Editing a minibinder against an Actinomycetes phosphotransferase

The target, a phosphotransferase from Actinomycetes or possibly one domain of it: MPAGDDRTHLRHEAERLRWAGAWVPVPSVLELGADDEGSWLVTSTVPGRSAVDPRWLAEPRTAARAIGAGLRALHDALPVEGCPFDWGVATRLAGAEPPLPVPEVDVLVVCHGDACAPNTLLHDDGRWSAHVDLGALGVADRWADLAITAWSTEWNYGADFAGEVYEAYGVQPDEGRLAFYRALWDAT

The starting minibinder, 63 residues long: MKFFIDDEGIFSSMKEGYELLKVVKAYVDRDSESLYVKLRMIDEDGDRVVVKEILNEIEEVVQ

A model of the two together, with the target as the first chain:
């Protein structure tokens, strides 16, 4: 988690939920508050099961395809123009040295910021329902999300399903950008 | 603040009137010493909700 006032982390997520909800399914913000003991955010639930629910661990190829398609749908639906949130390399590094040379941007999108399998909800029929945990949502290279999304299928399904993610998203893997954004994830 | 005990450990929530269904995620940020929790709960109206909390201090657990 980036450094910052711990009482404002949940406010940042609430802002992102309210913004993103204009274009994609997200939990609704029901309550946001803070006092001297801490802070809290209450949201509605959304339909679907996590892609790491036992239902989906039994069908990892189907889940990986749905994850890739869902990430594409998210990136296509959220407009970069007018998005007030930044998740770019400089913001994430916060003055630290990059772990590898910074690649040129491929395509800017509004990234989820933690688009791993657990944060992806699927309907029982295998279609993407929504993403949750939008606290890091912001404009960045699409590979910032893709690197983690693809990597998370290995973590959670125990085999190489990254190709299913890339195919369903509609890209060929970019090994240089994948290596960079995974190193950035580890360093931040 | 109210502490909960389940098979996975000891957890707390600022939502004292809510019922805990599941602790989805919990960790301690070592720099800030804050407890971060993500909970599935039932609110006072009987509706299912997700509650995220950042707790500045953890009160002693009474077992």
């Amino acid at each position: 988690m980036p450094a910052g006032d711990d009482r404002t982390h949940l406010r940042h997520e609430a802002e992102r939920l309210r913004w993103a909800g204009a274009w994609v399914p997200v939990p609704s913000v029901l309550e946001l508050g803070a006092d001297d003991e801490g802070s809290w955010l209450v949201t509605s639930t959304v339909p679907g099961r996590s892609a790491v629910d036992p239902r989906w661990l039994a069908e990892p190829r189907t889940a990986a395809r749905a994850i890739g398609a869902g990430l594409r749908a998210l990136h296509d639906a959220l407009p970069v123009e007018g998005c007030p949130f930044d998740w770019g390399v400089a913001t994430r590094l916060a003055g630290a040295e990059p772990p590898l040379p910074v690649p040129e941007v491929d395509v800017l999108v509004v990234c989820h910021g933690d688009a791993c399998a657990p944060n992806t909800l699927l309907h029982d029929d295998g279609r993407w329902s929504a993403h949750v945990d939008l606290g890091a949502l912001g404009v960045a290279d699409r590979w910032a999300d893709l690197a983690i999304t693809a990597w998370s299928t290995e973590w959670n399904y125990g085999a190489d399903f990254a190709g299913e993610v890339y195919e369903a998203y509609g890209v060929q893997p970019d090994e240089g950008r994948l290596a960079f954004y995974r190193a950035l994830w580890d360093a931040t | 603040m109210k502490f909960f005990i389940d098979d996975e450990g000891i957890f707390s929530s600022m939502k004292e009137g809510y019922e805990l269904l599941k602790v989805v995620k919990a960790y301690v940020d070592r720099d800030s010493e804050s407890l971060y929790v993500k909970l599935r709960m039932i609110d006072e109206d009987g509706d299912r909700v997700v509650v995220k909390e950042i707790l500045n201090e953890i009160e002693e657990v009474v077992q």

The site centers on the target's strand from Ser39 to Thr43, flanked by a helix bearing Leu10 and Glu13 and by loops bearing Glu37 and Asp133. The binder's fifth strand runs alongside, with Val50, Lys52 and Ile54 making backbone hydrogen bonds to the target's Thr43, Leu41 and Ser39. All structures and effects on binding here are computed predictions, not measurements. Each mutant is compared with the parent sequence, the best design so far, and all edits are in the binder.

In a word, the prediction for Ile54Tyr is worse, and by a wide margin. The fifth-strand tyrosine keeps the contacts with the target's Leu10 and Ser39 and adds Asp6, but the binder's Met14 loses the target's Gly38 and Trp40. The ring may be too bulky beside the helix.

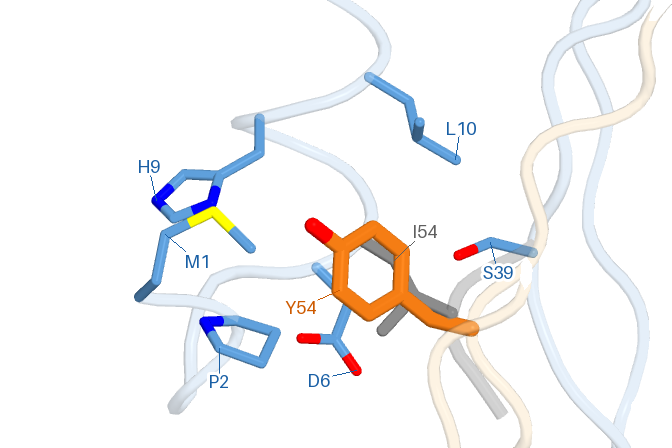
Ile54Tyr near the target's Asp6, Leu10 and Ser39, with the old side chain gray, the new one orange and target residues blue. Each close-up shows one of several predicted models, with close polar atoms joined by dashes; the text goes by what most predictions agree on, which may be fewer bonds.

In the Glu53Met variant, the predicted interaction with the target is preserved. Either side chain only grazes the target's Leu10, Ser39 and Trp40, so the charge seems dispensable. The binder's Met1 replaces Met14 against Trp40, and Met14 also leaves Gly38.

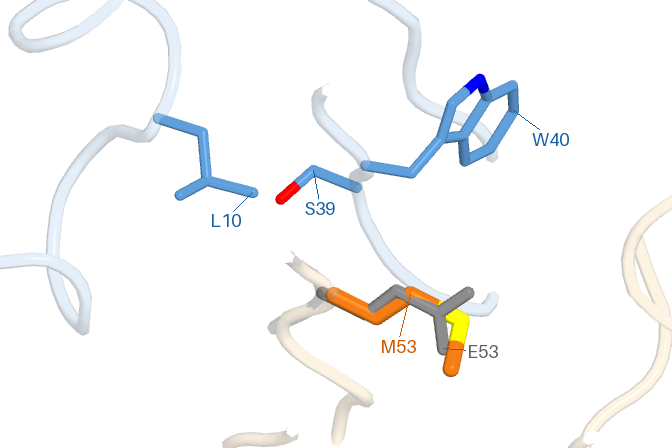
Glu53Met beside the target's Leu10, Ser39 and Trp40.

After Ile54Val, the modeled interface is plausibly as stable as before. Valine retains the target's Leu10 and the backbone bond to Ser39, and also touches Asp6. Like isoleucine, it is a compact, branched hydrophobe suited to a strand.

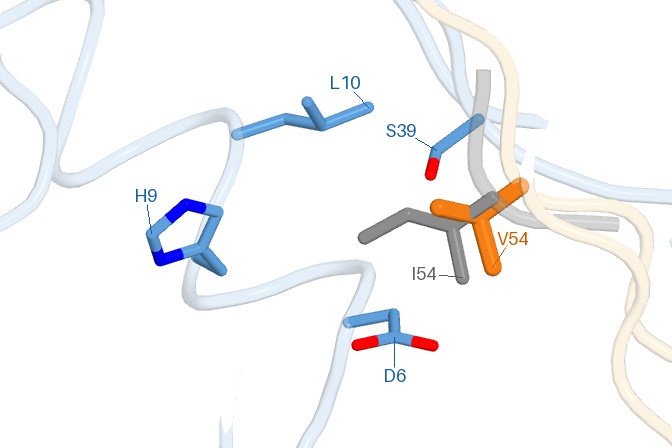
Ile54Val with the target's Asp6, His9, Leu10 and Ser39.

Against the parent sequence, Met14Ala with Asn56Lys comes out far worse in the prediction. Both positions are in loops. Alanine gives up the target's Glu37, Gly38 and Trp40, while lysine loses asparagine's hydrogen bonds to the Asp36 and Glu37 backbone. The binder slides, its Val49 taking over the Thr43 bond from Val50, which suggests a slipped strand pairing. Neither edit can be blamed alone.

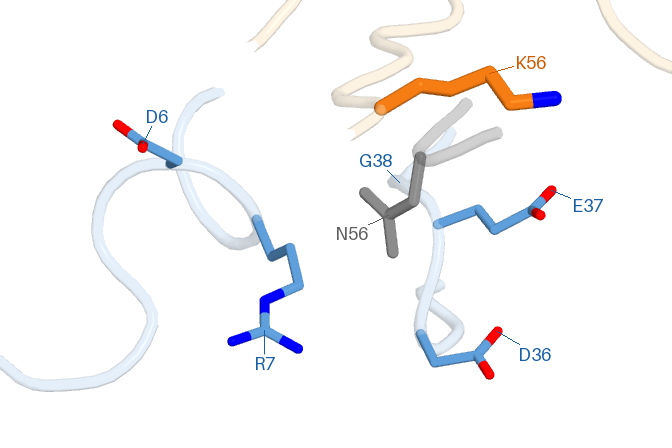
Asn56Lys near the target's Asp36, Glu37 and Gly38.

The modeled complex suggests that Lys15Gln with Glu59Leu greatly loosens binding. No reliable placement of the binder emerges. In the parent sequence, loop residue Lys15 forms a salt bridge with the target's Glu31 and rests against Trp40, whereas Glu59 has no lasting contact. Losing that charge pair could matter, but the edits are not separated.

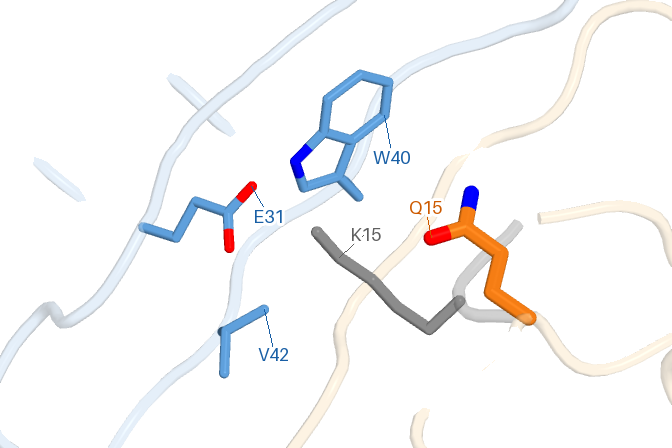
Lys15Gln, overlaid on the parent's pose, with the target's Glu31, Trp40 and Val42.

Tyr18Asp with Tyr27Arg can be summed up as a much worse prediction, again with uncertain docking. Tyr18, in a loop, only brushes the target's Glu31, and Tyr27, in the third strand, has no regular partner. These contacts explain little; exchanging aromatics for charges might disturb the binder's own fold.

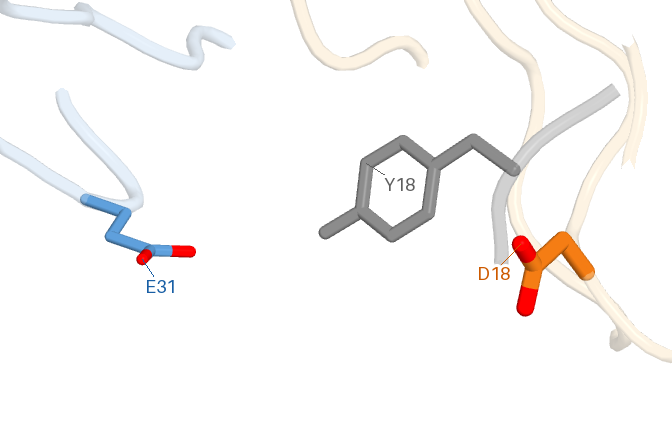
Tyr18Asp, overlaid on the parent's pose, near the target's Glu31.

In the Val49Ser variant, the predicted interaction is severely weakened, and the binder finds no dependable position. Val49, in the fifth strand, lies against the target's Val42. Small, polar serine probably cannot replace that hydrophobic contact, and it favors a strand less.

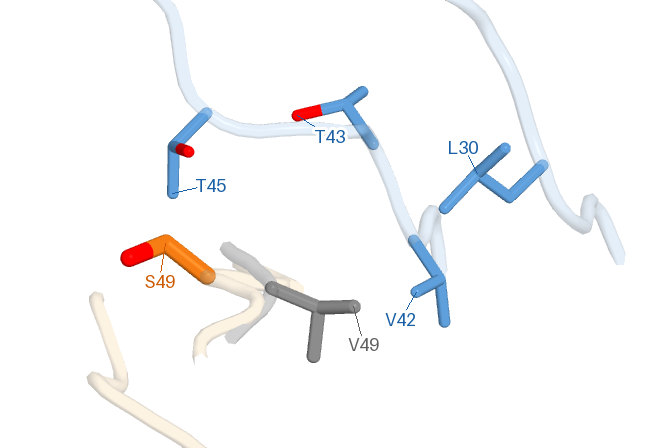
Val49Ser, overlaid on the parent's pose, with the target's Leu30, Val42, Thr43 and Thr45.

The modeled interface after Glu53Asn is plausibly less stable. Where glutamate made only glancing contacts, asparagine touches the target's Asp6 and bonds to the Ser39 backbone, Ile54's partner in the parent sequence. The binder moves, gaining hydrogen bonds to His9 but losing its Val49 contact with Val42 and its Met14 contacts with Gly38 and Trp40. Since methionine is tolerated here, asparagine's poor strand preference is a likelier cause than the lost charge.

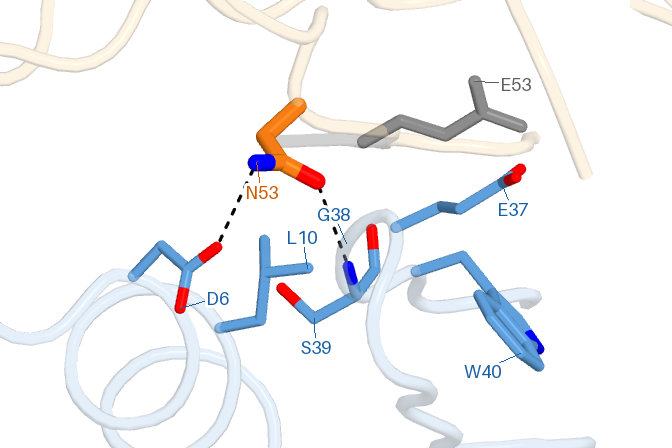
Glu53Asn among the target's Asp6, Leu10, Ser39 and Trp40.

Set against the parent sequence, Asn56Arg with Glu59Leu is predicted to be far worse. Arginine trades the bonds to the target's Asp36 and Glu37 backbone for a salt bridge with Glu37, while position 59 stays clear of the target. The binder's Val49 again slips from Val42 to bond with Thr43. Asparagine may help hold the strands in register, though Glu59Leu could contribute to the loss.

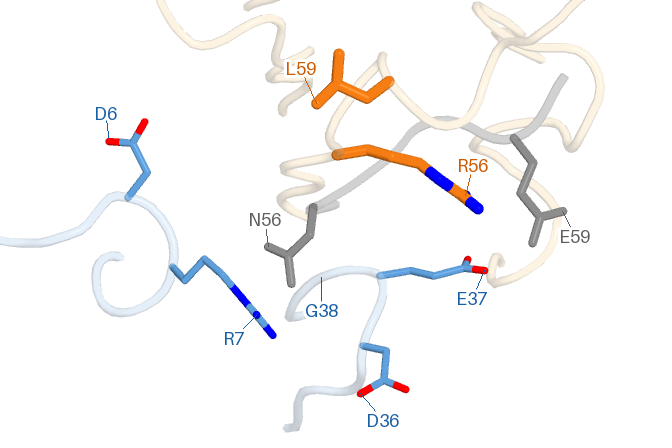
Asn56Arg and Glu59Leu, with the target's Asp36, Glu37 and Gly38.

The model suggests that Tyr36His tightens binding. In the fourth strand, tyrosine has no persistent target contact, and histidine just reaches the target's His9. A smaller ring may sit more easily by the helix, but so faint a contact hardly explains the gain. Tyr36His joins the parent sequence.

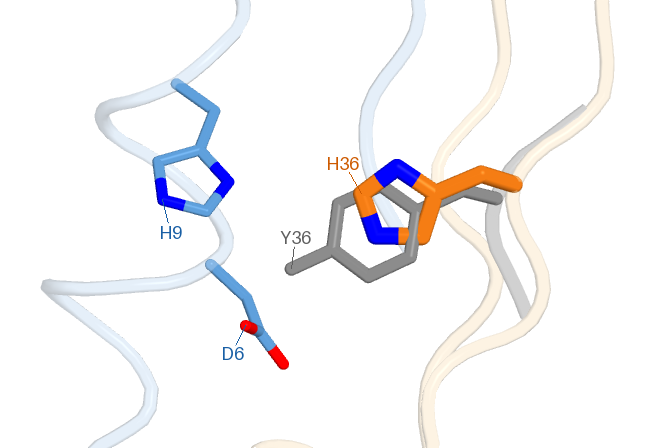
Tyr36His near the target's Asp6 and His9.

For Lys25Glu with Ser32Glu, the one-word prediction is neutral. Third-strand Lys25 loses its salt bridge to the target's Asp133, and loop residue Ser32 its hydrogen bond to Asp6. Each glutamate now sits near an acid, with Glu32 touching Asp6. Exposure to water might soften the repulsion.

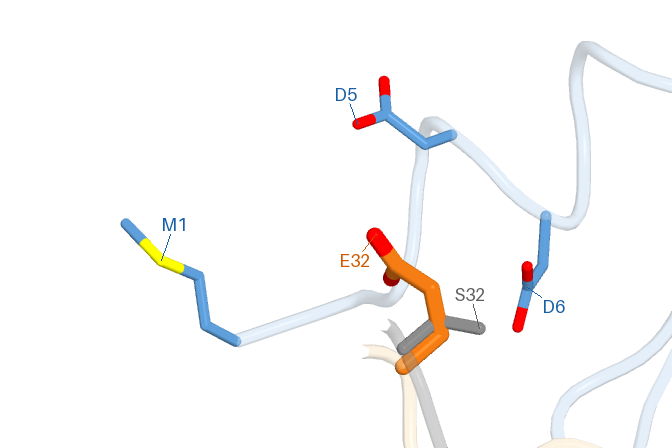
Ser32Glu near the target's Asp5 and Asp6.

With Lys25Glu alone, the computed interaction is likewise preserved. Glutamate again faces the target's Asp133, so this salt bridge appears expendable, perhaps because the binder's Lys38 and Lys52 can also pair with that acid.

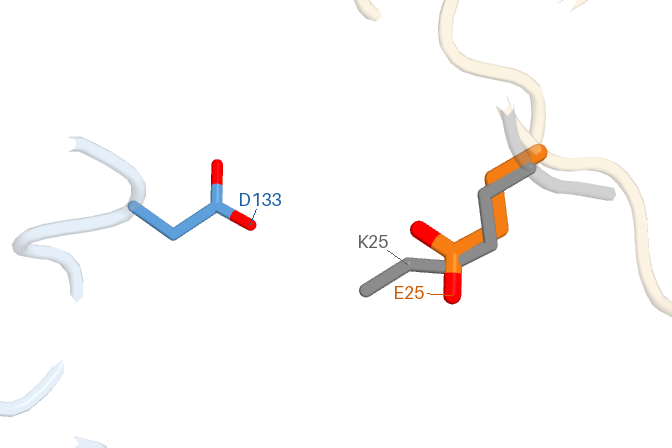
Lys25Glu beside the target's Asp133.

After Val50Asp, the predicted interface is plausibly far less stable, with no trustworthy binding arrangement. Val50 bonds to the target's Thr43 through its backbone. Aspartate could do so in principle, but it is a poor strand former and may unsettle the pairing.

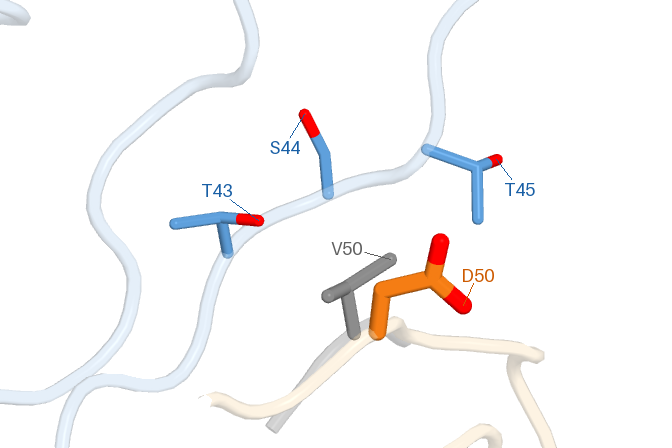
Val50Asp, overlaid on the parent's pose, with the target's Thr43, Ser44 and Thr45.

Compared with the parent sequence, Ser32Lys with Val50Thr is computed to be worse. Lysine converts the hydrogen bond with the target's Asp6 into a salt bridge, threonine keeps the Thr43 backbone bond, and the binder's Lys25 loses Asp133. These contacts leave the decline unexplained. Position 50 may prefer a nonpolar side chain, but that edit is not isolated.

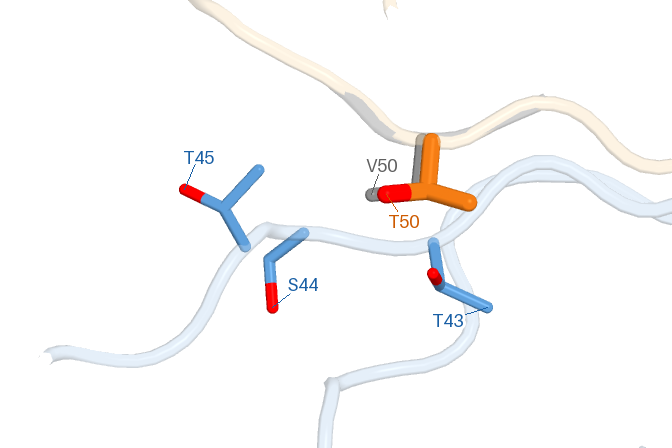
Val50Thr with the target's Thr43, Ser44 and Thr45.

The modeled complex indicates that Met14Ala with Arg48Glu tightens binding. In this parent sequence Met14 already lacks a stable target contact, so alanine sacrifices little. In the fifth strand, Glu48 settles against the target's Thr45, which arginine only skimmed. That closer fit may help, though the credit belongs to the pair. Both edits are carried forward.

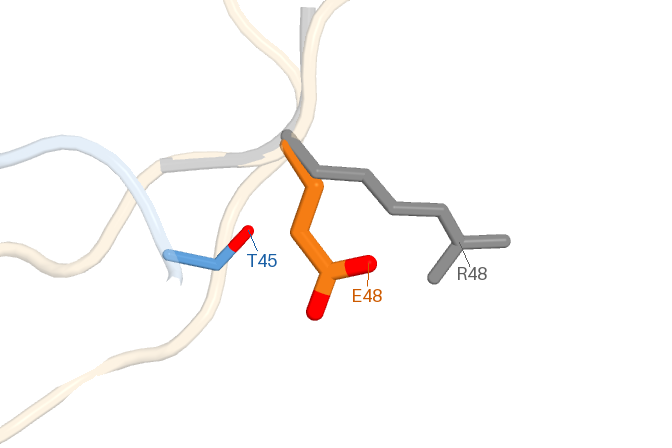
Arg48Glu beside the target's Thr45.

Summed up, the prediction for Lys52Asp with Asn56Lys is worse. Lys52 lies across the target's Leu10 and Glu13 and forms salt bridges with Glu13 and Asp133; aspartate keeps only the Leu41 backbone bond and brings negative charge near Asp133. Lys56 retains Glu37 but loses the Asp36 bond and approaches the target's positive Arg7. The binder's Met1 and Phe3 leave Trp40 as Ala14 and Lys15 move in. Either charge mismatch could be responsible.

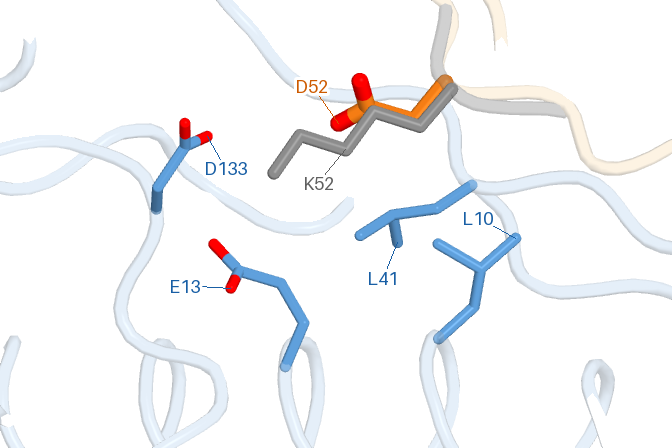
Lys52Asp with the target's Leu10, Glu13, Leu41 and Asp133.

In the Ile54Tyr variant of the updated parent sequence, the predicted interaction is weakened. Isoleucine now touches the target's Asp6, His9 and Leu10, and tyrosine drops His9 while keeping the Ser39 bond. The binder's Phe3 loses Trp40 and Val42, and its Met1 loses Asp35, although Lys15 pairs with Glu31. Bulk again seems the likely problem.

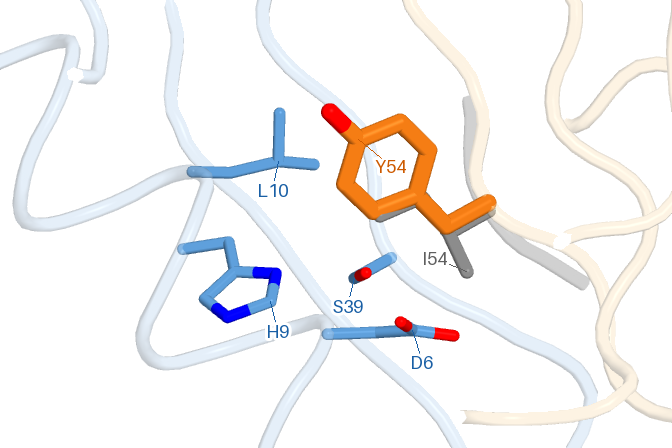
Ile54Tyr with the target's Asp6, His9, Leu10 and Ser39.

Following Lys25Glu with Glu53Ile, the modeled interface is plausibly less stable. Position 25 loses a by now faint contact with the target's Asp133, and isoleucine, like glutamate, only brushes Leu10, Ser39 and Trp40. The binder's Phe3 leaves Val42, while Lys15 gains Glu31. The earlier neutrality of Lys25Glu points toward Glu53Ile, but that was in a different parent sequence.

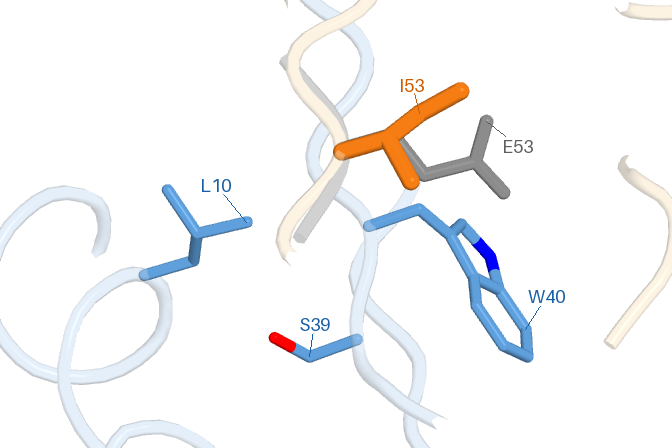
Glu53Ile beside the target's Leu10, Ser39 and Trp40.

The best design carries Met14Ala, Tyr36His and Arg48Glu, and is predicted to bind far better than the start, with a confidently modeled interface: MKFFIDDEGIFSSAKEGYELLKVVKAYVDRDSESLHVKLRMIDEDGDEVVVKEILNEIEEVVQ

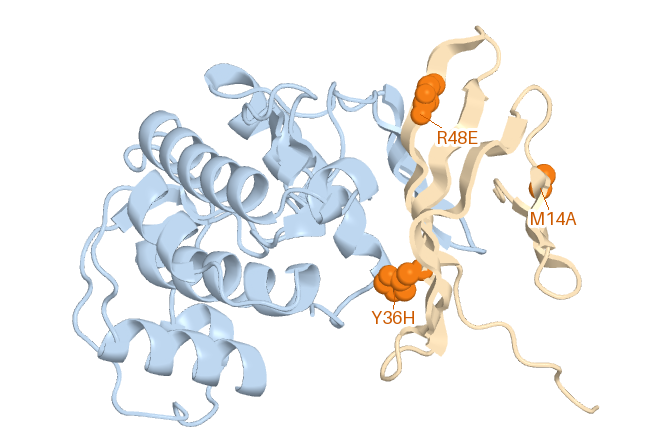
The final complex, with the target pale blue, the binder pale orange and side chains that differ from the start as orange spheres.

The predictions favor a binder strand held in register, with positions 50, 52 and 54 bonded to the target's Thr43, Leu41 and Ser39. They favor valine at 50, hydrophobic Val49 and Val51 against the target's Val42, and isoleucine or valine at 54 against Leu10. The best design also keeps Lys52 between the target's Glu13 and Asp133, Asn56 on the Asp36–Glu37 backbone, and Met1 and Phe3 over Trp40, though none of these is tested alone. Histidine is favored at 36, as is Glu48 in combination with Ala14, while the charge at 25 seems to matter little.

The predictions argue against tyrosine at 54, serine at 49, aspartate at 50 and asparagine at 53. With less certainty, since these come from paired edits, they also disfavor an acid at 52 and long basic side chains at 56. An added salt bridge appears to be no substitute for a well-aligned strand with snug hydrophobic contacts.